The target is the hydrogenase maturation factor HypA from Sulfobacillus thermosulfidooxidans: MHELSLAIPISEYVLQESQGRNVEEIVLDVGMLSGIVPDALDLALQVVLQGTCAEEARITYEWQDGEGQCRFCNTRFPMKDVLDVCPGCGQMGAKILSGTQIRLTGLRFSPRRDTSQGEKPSTPMASNNPLQG

The starting design is a 92-residue minibinder: QNLRAYAQAGGPLRELANKVIRLRNIVKILKNQPMFDIEEVYEQFMELHEEAMREIEENRGELSEREIRDLEEGAEEERERLLRVYEEARRQ

In silico complex, binder last:
């Protein structure tokens, strides 16, 4: 089960893009041919994100069909399972062209409380920061 | 506790603090989530721990000595905790 190895880089990207803002929603585009168990990926992401600005985020999964090309007749066809047969000739074992990846396709952040951004850093990275944590 | 405050800071301190927080969370997975393969969790942790320690060193010139110590000690504490949890899990 490799869902943890996927959750780690996803979490890293989410946290980098947040720039300290709270993350309200994470949208993942998941290929049908990825072999991902949705509940396992969801649990891995929830745990990995604990204690971060993304711990409360809603995770939305959007499933996408894969695409294969028949090795015998070259027909390209949508695939939902690696064992799907070619509609042109009935053979199995099509070459997988797409649908095995997971992509982060959306992020939504909370507005900051008060949304006031009038406070400027008084010095550039002064030795007496960090700002109140 | 310092890790959470560091994770609210800016720049490399935030990024490094989040890496150590992830190590802590992976220990929680090993401890509390039996659906994950314990050997796989252990391997992922050790790779991330090595990466975190390397990146802390690469950023030494941009952080205070206290910040470096907190990050390194935090990462090492989680490695020690992982090893204890891992040994217990293997006996079951």
């Amino acid at each position: 089960m490799h869902e943890l190895s996927l959750a780690i880089p996803i979490s890293e990207y989410v946290l980098q893009e947040s720039q300290g803002r709270n993350v309200e929603e994470i949208v993942l585009d998941v290929g049908m041919l990825s072999g991902i168990v949705p509940d396992a990926l969801d649990l891995a992401l929830q745990v990995v994100l604990q204690g971060t600005c993304a711990e409360e985020a809603r995770i939305t999964y959007e499933w996408q069909d894969g695409e294969g090309q028949c090795r015998f007749c070259n027909t390209r066809f949508p695939m939902k399972d690696v064992l799907d047969v070619c509609p042109g000739c009935g053979q199995m074992g099509a070459k997988i062209l797409s649908g095995t990846q997971i992509r982060l396709t959306g992020l939504r952040f909370s507005p900051r409380r008060d949304t006031s951004q009038g406070e400027k850093p008084s010095t550039p990275m002064a030795s007496n920061n960090p700002l109140q944590g | 506790q310092n890790l959470r405050a560091y994770a609210q800071a800016g720049g490399p301190l935030r990024e490094l603090a989040n890496k150590v927080i992830r190590l802590r969370n992976i220990v929680k997975i090993l401890k509390n989530q039996p659906m994950f393969d314990i050997e796989e969790v252990y391997e992922q942790f050790m790779e991330l721990h090595e990466e975190a320690m390397r990146e802390i060193e690469e950023n030494r010139g941009e952080l205070s000595e206290r910040e470096i110590r907190d990050l390194e000690e935090g990462a090492e504490e989680e490695r020690e905790r992982l090893l204890r949890v891992y040994e217990e899990a293997r006996r079951q």

The site on HypA includes the N-terminal Met1 and His2, the helix that follows them, and a second helical stretch around Ala40 to Leu49. Leu4, Ile8, Leu43, Val47 and Val48 offer nonpolar surface, while Ser5, Ser11, Glu12 and the loops at Gln19 and Gln50 offer polar groups. The binder faces this site with its second and third helices and the loop between them.

All structures and outcomes here are model-based predictions, untested by experiment. Substitutions are always in the binder, and each design is built from and compared with the best one so far, called the working design.

## Design 1: position 15

Glu15→Tyr leaves the ranking about where it was. In helix 2, the glutamate only grazes the target's Gln16, whereas tyrosine lies against the target's Glu12 and hydrogen-bonds to it. The new bond brings no clear benefit, perhaps because it merely replaces bonds to water. The starting sequence remains the working design.

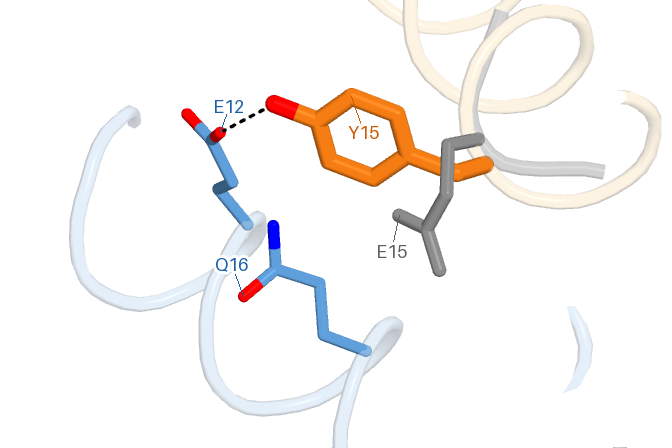
Glu15→Tyr near Glu12 and Gln16, with the old side chain in gray, the new one in orange and the target's residues in blue. Only one of the repeated predictions is pictured each time, with dashes for its possible hydrogen bonds; the description keeps to bonds found in a majority of the models.

## Design 2: position 44

Gln44→Asp comes out ahead in the prediction. From helix 3, glutamine rests on the target's Leu4 and Ser5. Aspartate keeps these contacts, hydrogen-bonds to Ser5 and also touches the target's Ile8. Elsewhere, the binder's Arg22 gains contact with the target's Leu15, and its Phe36 with Leu4. A shorter side chain that accepts a hydrogen bond plausibly lets the helices fit more closely. Asp44 joins the working design.

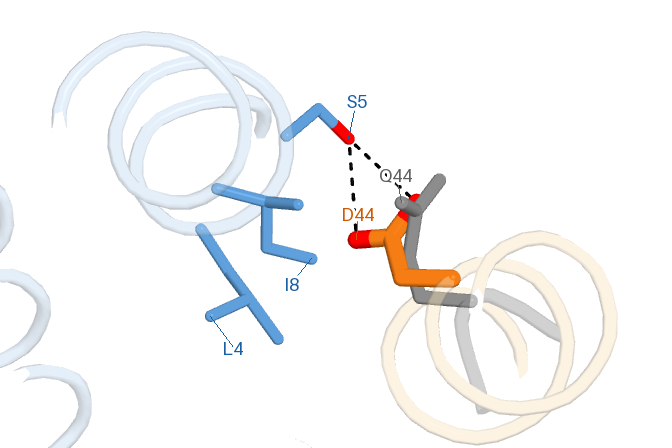
Gln44→Asp beside the target's Leu4, Ser5 and Ile8.

## Design 3: positions 15, 28 and 48

Together, Glu15→Asp, Lys28→Glu and Leu48→His rank better. Position 15 draws back from the target's Gln16, and position 28 trades a hydrogen bond to the target's Gln50 for a faint touch on Val47. His48 meets the target's Ile8, with which Leu48 has had no steady contact since design 2. The binder's Arg22 loses the target's Leu15 and Val48. These mixed changes do not readily explain the gain, and no single substitution can be credited. All three are carried forward.

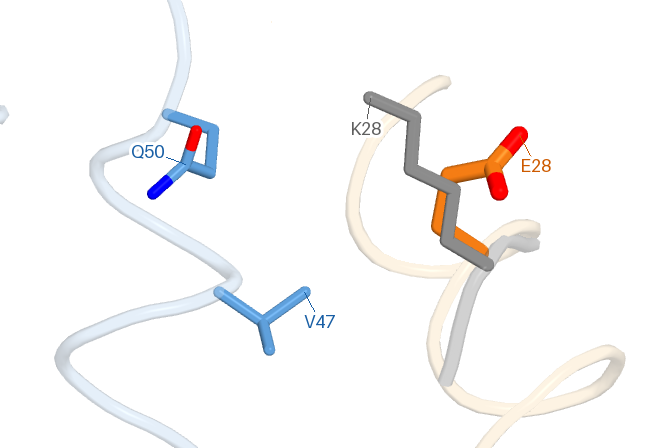
Lys28→Glu near the target's Val47 and Gln50.

## Design 4: positions 14, 25 and 44

With Arg14→Tyr, Asn25→Val and Asp44→Phe, the design falls far behind in the prediction, and the binder cannot be placed reliably. In the working design, Arg14 rests on the target's Gln19, Asn25 hydrogen-bonds to the backbone of the target's Val47, Val48 and Gln50, and Asp44 bonds to its Ser5. Neither valine nor phenylalanine can form side-chain hydrogen bonds, which suggests a cause without singling one out. The set is dropped.

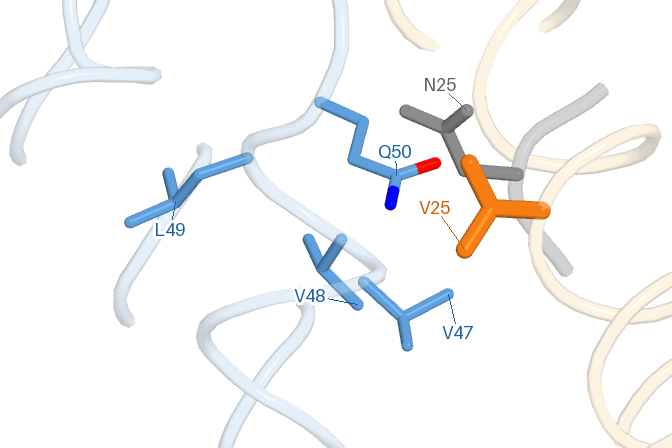
Asn25→Val beside the target's Val47, Val48, Leu49 and Gln50.

## Design 5: positions 14, 44 and 51

The combination of Arg14→Gln, Asp44→Ala and Glu51→Pro ranks much worse. Gln14 finds a hydrogen bond to the backbone of the target's Gly20, and Pro51 removes a negative charge near the target's Glu12. However, Ala44 loses the bond to the target's Ser5 and only brushes Leu4 and Ile8, while the binder's Ile29 slips off Leu4. Proline also lacks the backbone NH that a helix needs. The lost bond, a disturbed helix 3 or both may be responsible, and none of the three is kept.

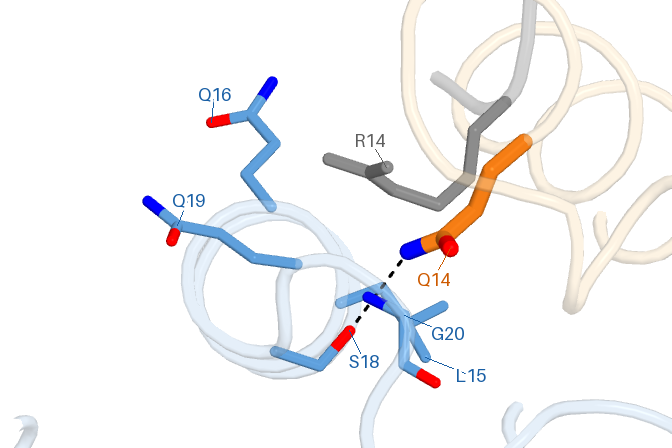
Arg14→Gln near the target's Leu15, Gln16, Gln19 and Gly20.

## Design 6: position 28

Glu28→His makes no real difference to the prediction. Glutamate skims the target's Val47, and histidine is just as loosely associated with Val47 and Gln50. This position appears to lie on the rim of the interface, where the choice of side chain counts for little. Glu28 stays.

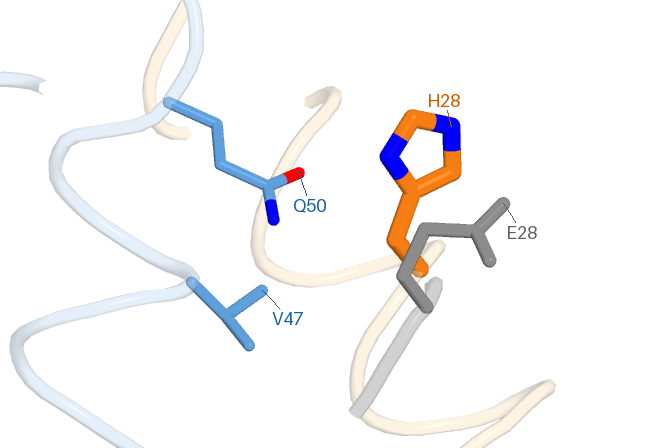
Glu28→His near the target's Val47 and Gln50.

## Design 7: positions 14 and 26

Arg14→Asp with Ile26→Ala is expected to hurt badly, leaving the binding arrangement uncertain. The first reverses the charge beside the target's Gln19. The second trims a branched hydrophobic side chain, which covers the target's Ile8, to a methyl group. A gap over Ile8 is a plausible cause, though the charge reversal may contribute. The working design is unchanged.

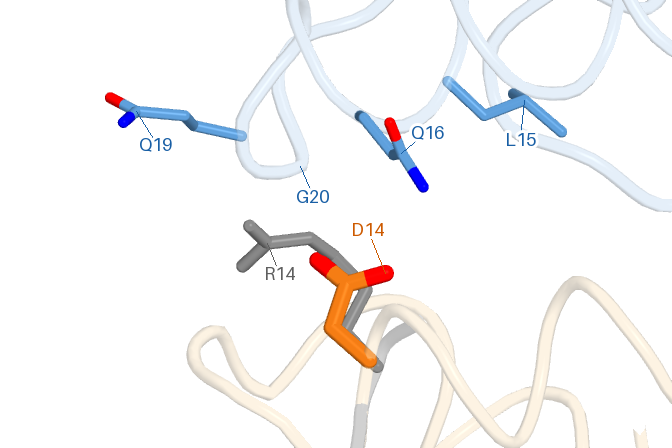
Arg14→Asp near the target's Leu15, Gln16, Gln19 and Gly20, with the variant laid onto the earlier design's pose.

## Design 8: position 25

On its own, Asn25→Val ranks far worse, and no dependable complex emerges. Asparagine's amide bonds to the backbone of the target's Val47, Val48 and Gln50, where a helix ends. The last turn of a helix has carbonyl oxygens without helical partners, and an amide can cap them. Valine is similar in size but has no donor, and its branched shape is poorly suited to helix 2. This substitution alone could account for the outcome of design 4. Asn25 is retained.

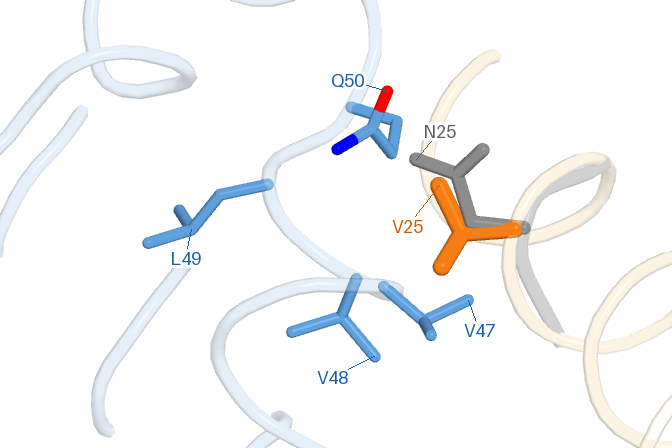
Asn25→Val against the target's Val47 to Gln50, with the variant superimposed on the earlier design's pose.

## Design 9: positions 14, 22 and 25

Arg14→Asn, Arg22→Tyr and Asn25→Tyr together come out far behind in the prediction, with no trustworthy placement of the binder. Position 14 is shortened beside the target's Gln19. Arg22, which lies along the target's Ile8 and Glu12 and hydrogen-bonds to Ser11, gives way to a rigid ring, as does Asn25. Crowding and the loss of Asn25's backbone bonds are likely, but cannot be separated. All three are discarded.

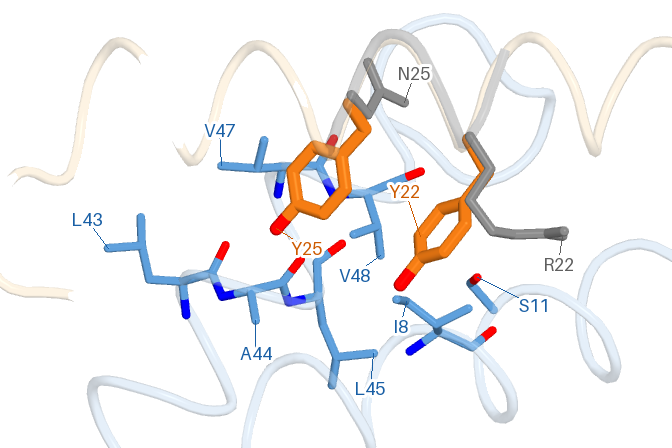
Asn25→Tyr and Arg22→Tyr near the target's Ile8, Ser11, Ala44, Val47 and Val48, with the variant laid onto the earlier design's pose.

## Design 10: positions 26 and 51

Pairing Ile26→His with Glu51→Ser ranks much worse, and the model cannot settle on a complex. Serine removes a like charge near the target's Glu12, which in principle should be harmless to the interface. Histidine puts a polar ring where isoleucine meets the target's Ile8. Together with design 7, this suggests that position 26 needs a sizeable nonpolar side chain, although neither design changes it alone. The pair is not kept.

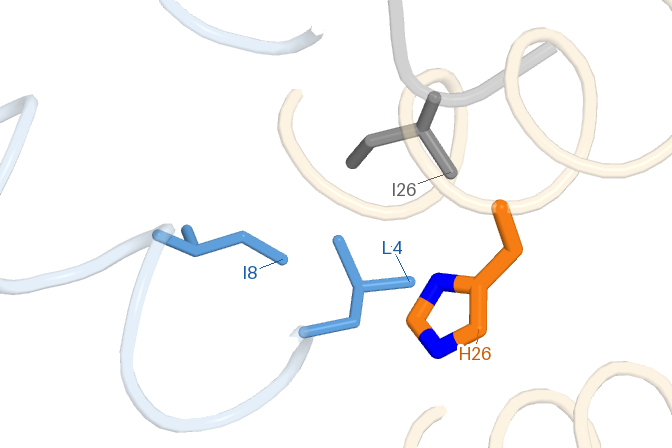
Ile26→His beside the target's Leu4 and Ile8.

## Design 11: positions 4 and 29

Arg4→Tyr and Ile29→Met are jointly predicted to bind far more weakly, in no well-defined orientation. The binder's Arg4, in helix 1, is only marginally in contact with the target's Gly51 and Glu55, whereas Ile29 bridges the target's Leu4 and Val47. Methionine is hydrophobic too, but longer and unbranched, so shape may matter here. An effect of the tyrosine cannot be excluded. Both original residues stay.

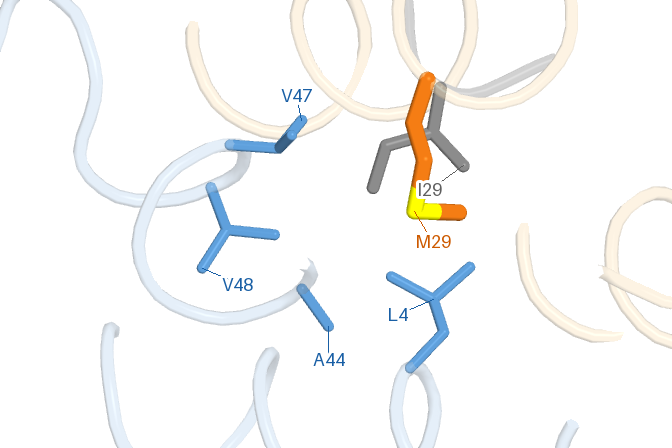
Ile29→Met among the target's Leu4, Ala44, Val47 and Val48.

## Design 12: positions 4, 22 and 36

A large drop in rank follows Arg4→Ser, Arg22→Glu and Phe36→Tyr, and the binder's position becomes unreliable. Position 4 has little contact to lose. Glu22, however, would bring a negative charge up to the target's Glu12. Tyr36 would add a hydroxyl to the nonpolar hollow that Phe36 fills, formed by the target's Met1, Leu4, Ala40, Leu43 and Ala44. Either could be costly, and the set is dropped.

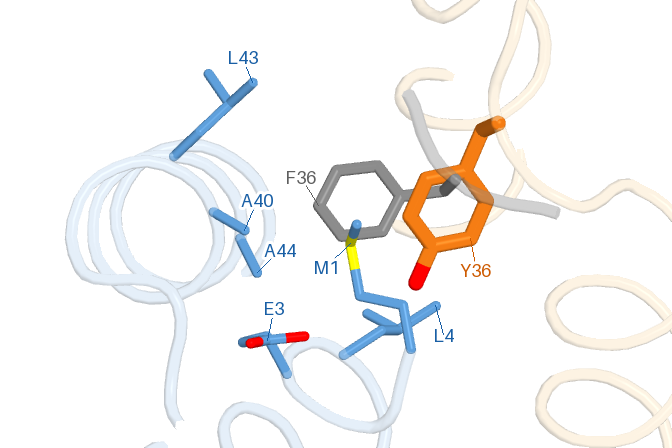
Phe36→Tyr among the target's Met1, Leu4, Ala40, Leu43 and Ala44, with the variant superimposed on the earlier design's pose.

## Design 13: position 35

Met35→Glu alone is expected to hurt severely, and yields no credible binding arrangement. Methionine sits in the binder's loop next to Phe36 and leans on the target's Ala40. A carboxylate would probably shed water there without finding a partner, and might also unsettle the loop. The effect is larger than this modest contact would suggest. Met35 remains.

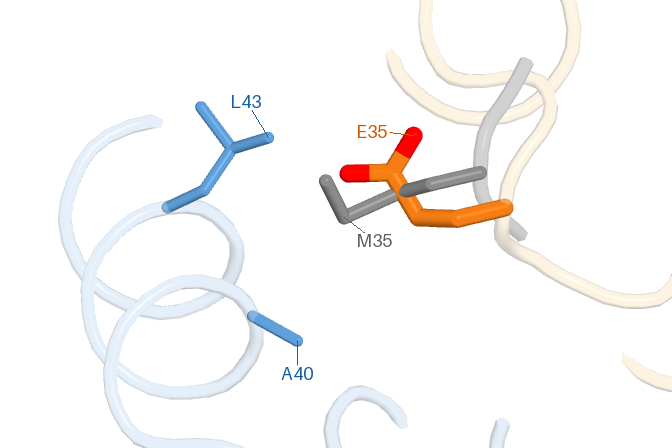
Met35→Glu near the target's Ala40 and Leu43.

## Design 14: positions 22 and 48

Arg22→Met with His48→Leu is predicted to bind more tightly. Methionine gives up arginine's hydrogen bond to the target's Ser11 but lies against Ile8, Ser11 and Glu12 and also reaches the target's Val48. Leucine, the starting residue at 48, touches the target's Ile8 as histidine does. Both substitutions make the surroundings of Ile8 less polar, a reasonable explanation for the gain, though their shares are unknown. Both enter the working design.

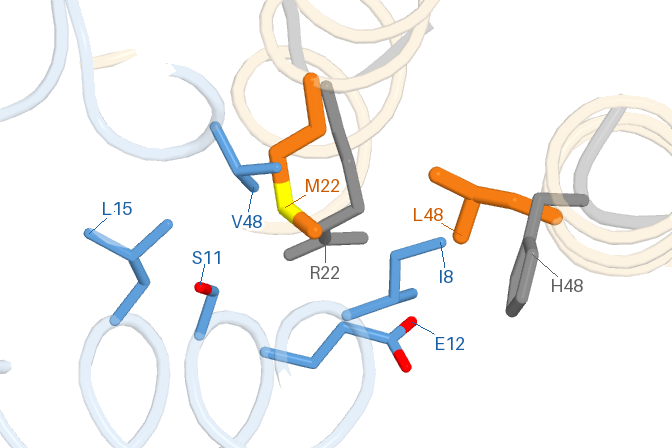
Arg22→Met and His48→Leu around the target's Ile8, Ser11, Glu12, Leu15 and Val48.

## Design 15: position 4

Arg4→Gln ranks about level with the working design. Arginine hardly reaches the target's Gly51, while glutamine hydrogen-bonds to that residue's backbone. As in design 1, an added bond at the margin seems to be worth little. The result also points, tentatively, away from position 4 as the problem in designs 11 and 12. Arg4 stays.

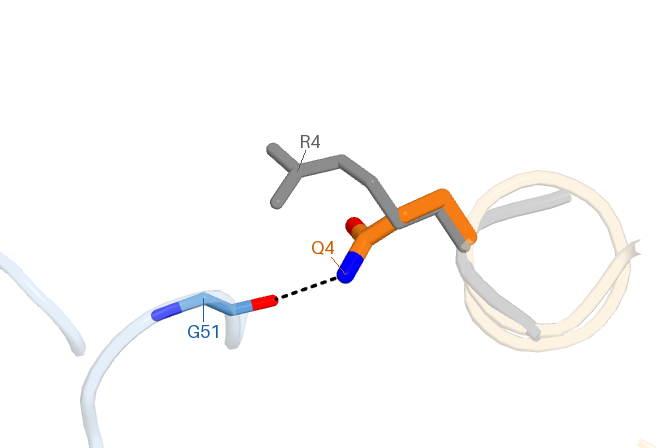
Arg4→Gln near the target's Gly51.

## Design 16: position 51

The prediction is essentially unmoved by Glu51→Met. Methionine removes the like charge near the target's Glu12 but makes only glancing contact with it. The repulsion is apparently mild, perhaps because water screens it and the binder's Lys19 pairs with Glu12. Glu51 is retained.

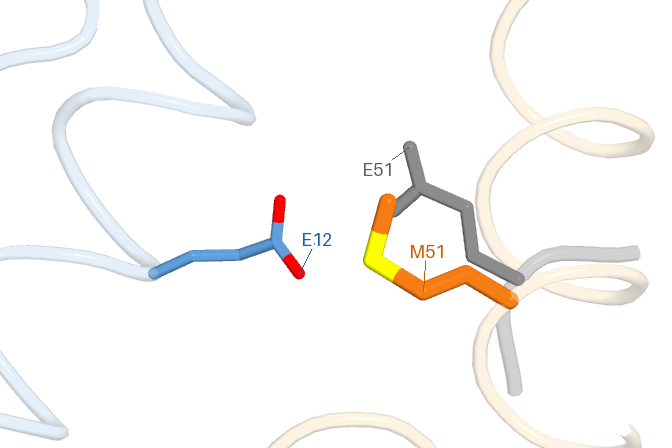
Glu51→Met near the target's Glu12.

## Design 17: positions 22 and 33

Met22→Arg combined with Gln33→Asn comes out far behind in the prediction. Arginine forms a salt bridge with the target's Glu12 and touches Leu15 and Val48, but leaves Ile8 and Ser11. The shorter Asn33 almost loses the target's Leu43. Helix 2 gains some contacts, but the binder's Met35, Phe36 and Asp44 lose the target's Ala40, Ala44 and Leu4, respectively. Since earlier working designs tolerate Arg22, the loosened loop may well share the blame. Neither substitution is kept.

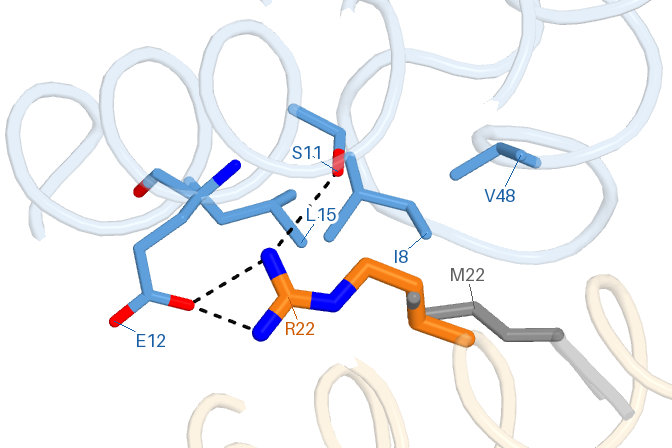
Met22→Arg beside the target's Ile8, Ser11, Glu12, Leu15 and Val48.

## Design 18: position 14

Arg14→Asn comes out roughly even in the prediction. Arginine's contact with the target's Gln19 gives way to fleeting ones with Leu15, Gln19 and Gly20. The long, charged side chain thus seems dispensable, which suggests that the losses in designs 4, 5, 7 and 9 owe more to their other substitutions, although only asparagine is tried alone here. The working design keeps Arg14.

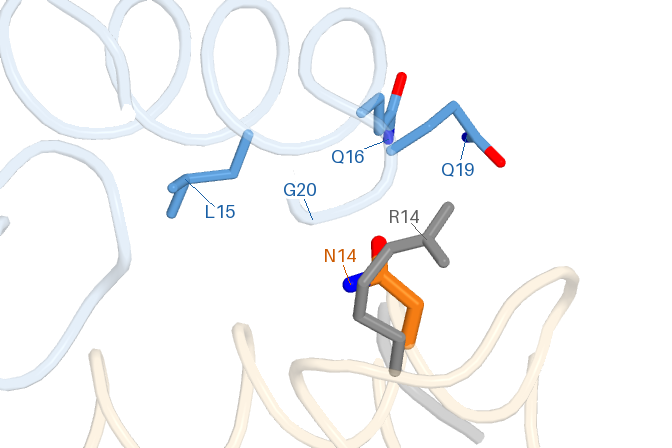
Arg14→Asn near the target's Leu15, Gln16, Gln19 and Gly20.

## Design 19: position 36

Phe36→Trp ranks worse. Tryptophan still touches the target's Met1, Leu4 and Ala44 but loses Ala40 and Leu43. The binder's Gln33 also comes off Leu43, and its Met35 off Ala40. The larger ring seems to fit the hollow poorly and to lift the loop away. Phe36 stays.

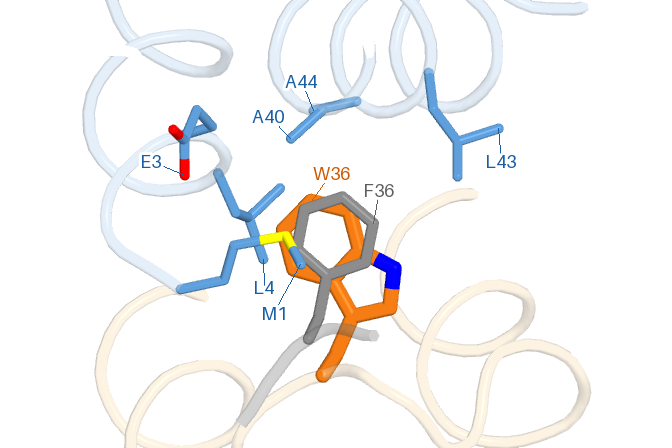
Phe36→Trp among the target's Met1, Leu4, Ala40, Leu43 and Ala44.

## The resulting binder

Design 14 is the best overall, ranking far better than the start with a confidently predicted interface. It carries Glu15→Asp, Arg22→Met, Lys28→Glu and Gln44→Asp, while position 48 is back to leucine.

Its sequence is: QNLRAYAQAGGPLRDLANKVIMLRNIVEILKNQPMFDIEEVYEDFMELHEEAMREIEENRGELSEREIRDLEEGAEEERERLLRVYEEARRQ

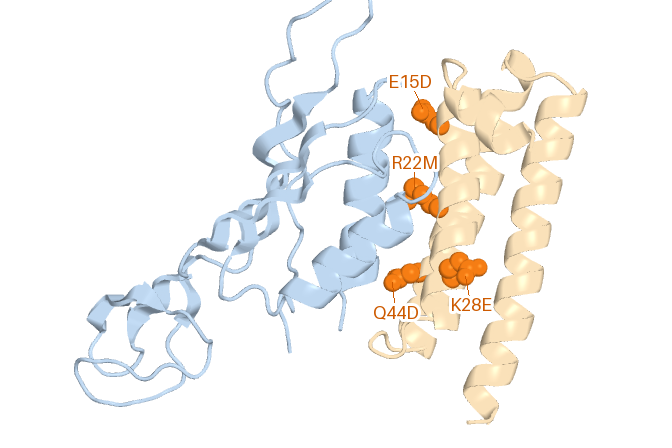
The whole final complex, with the target in pale blue, the binder in pale orange and the side chains that differ from the start as orange spheres.

## What HypA wants from a binder

The predictions favor well-fitted nonpolar side chains over the target's Leu4, Ile8, Val47 and Val48. The binder supplies Met22, Ile26 and Leu48 around Ile8, Ile29 against Val47 and Val41 against Leu4, although none of these is tested alone. In the binder's loop, the predictions favor phenylalanine at 36 for the hollow between the target's Met1 and Ala44, and methionine at 35 over Ala40, with Gln33 reaching Leu43.

They also favor short polar side chains at two places: Asn25, which bonds to the target's backbone at Val47, Val48 and Gln50, and Asp44, which bonds to its Ser5. The binder's positions 4, 14, 15, 28 and 51 appear more forgiving, and extra hydrogen bonds or relief of charge repulsion there bring no clear predicted gain.

The clearest things to avoid are valine at 25, a negative charge at 35 and tryptophan at 36. Evidence from combined substitutions also argues against a small or polar residue at 26, reshaping 29, shortening 33, a ring or an acid at 22, losing the hydrogen bond at 44, and proline within helix 3.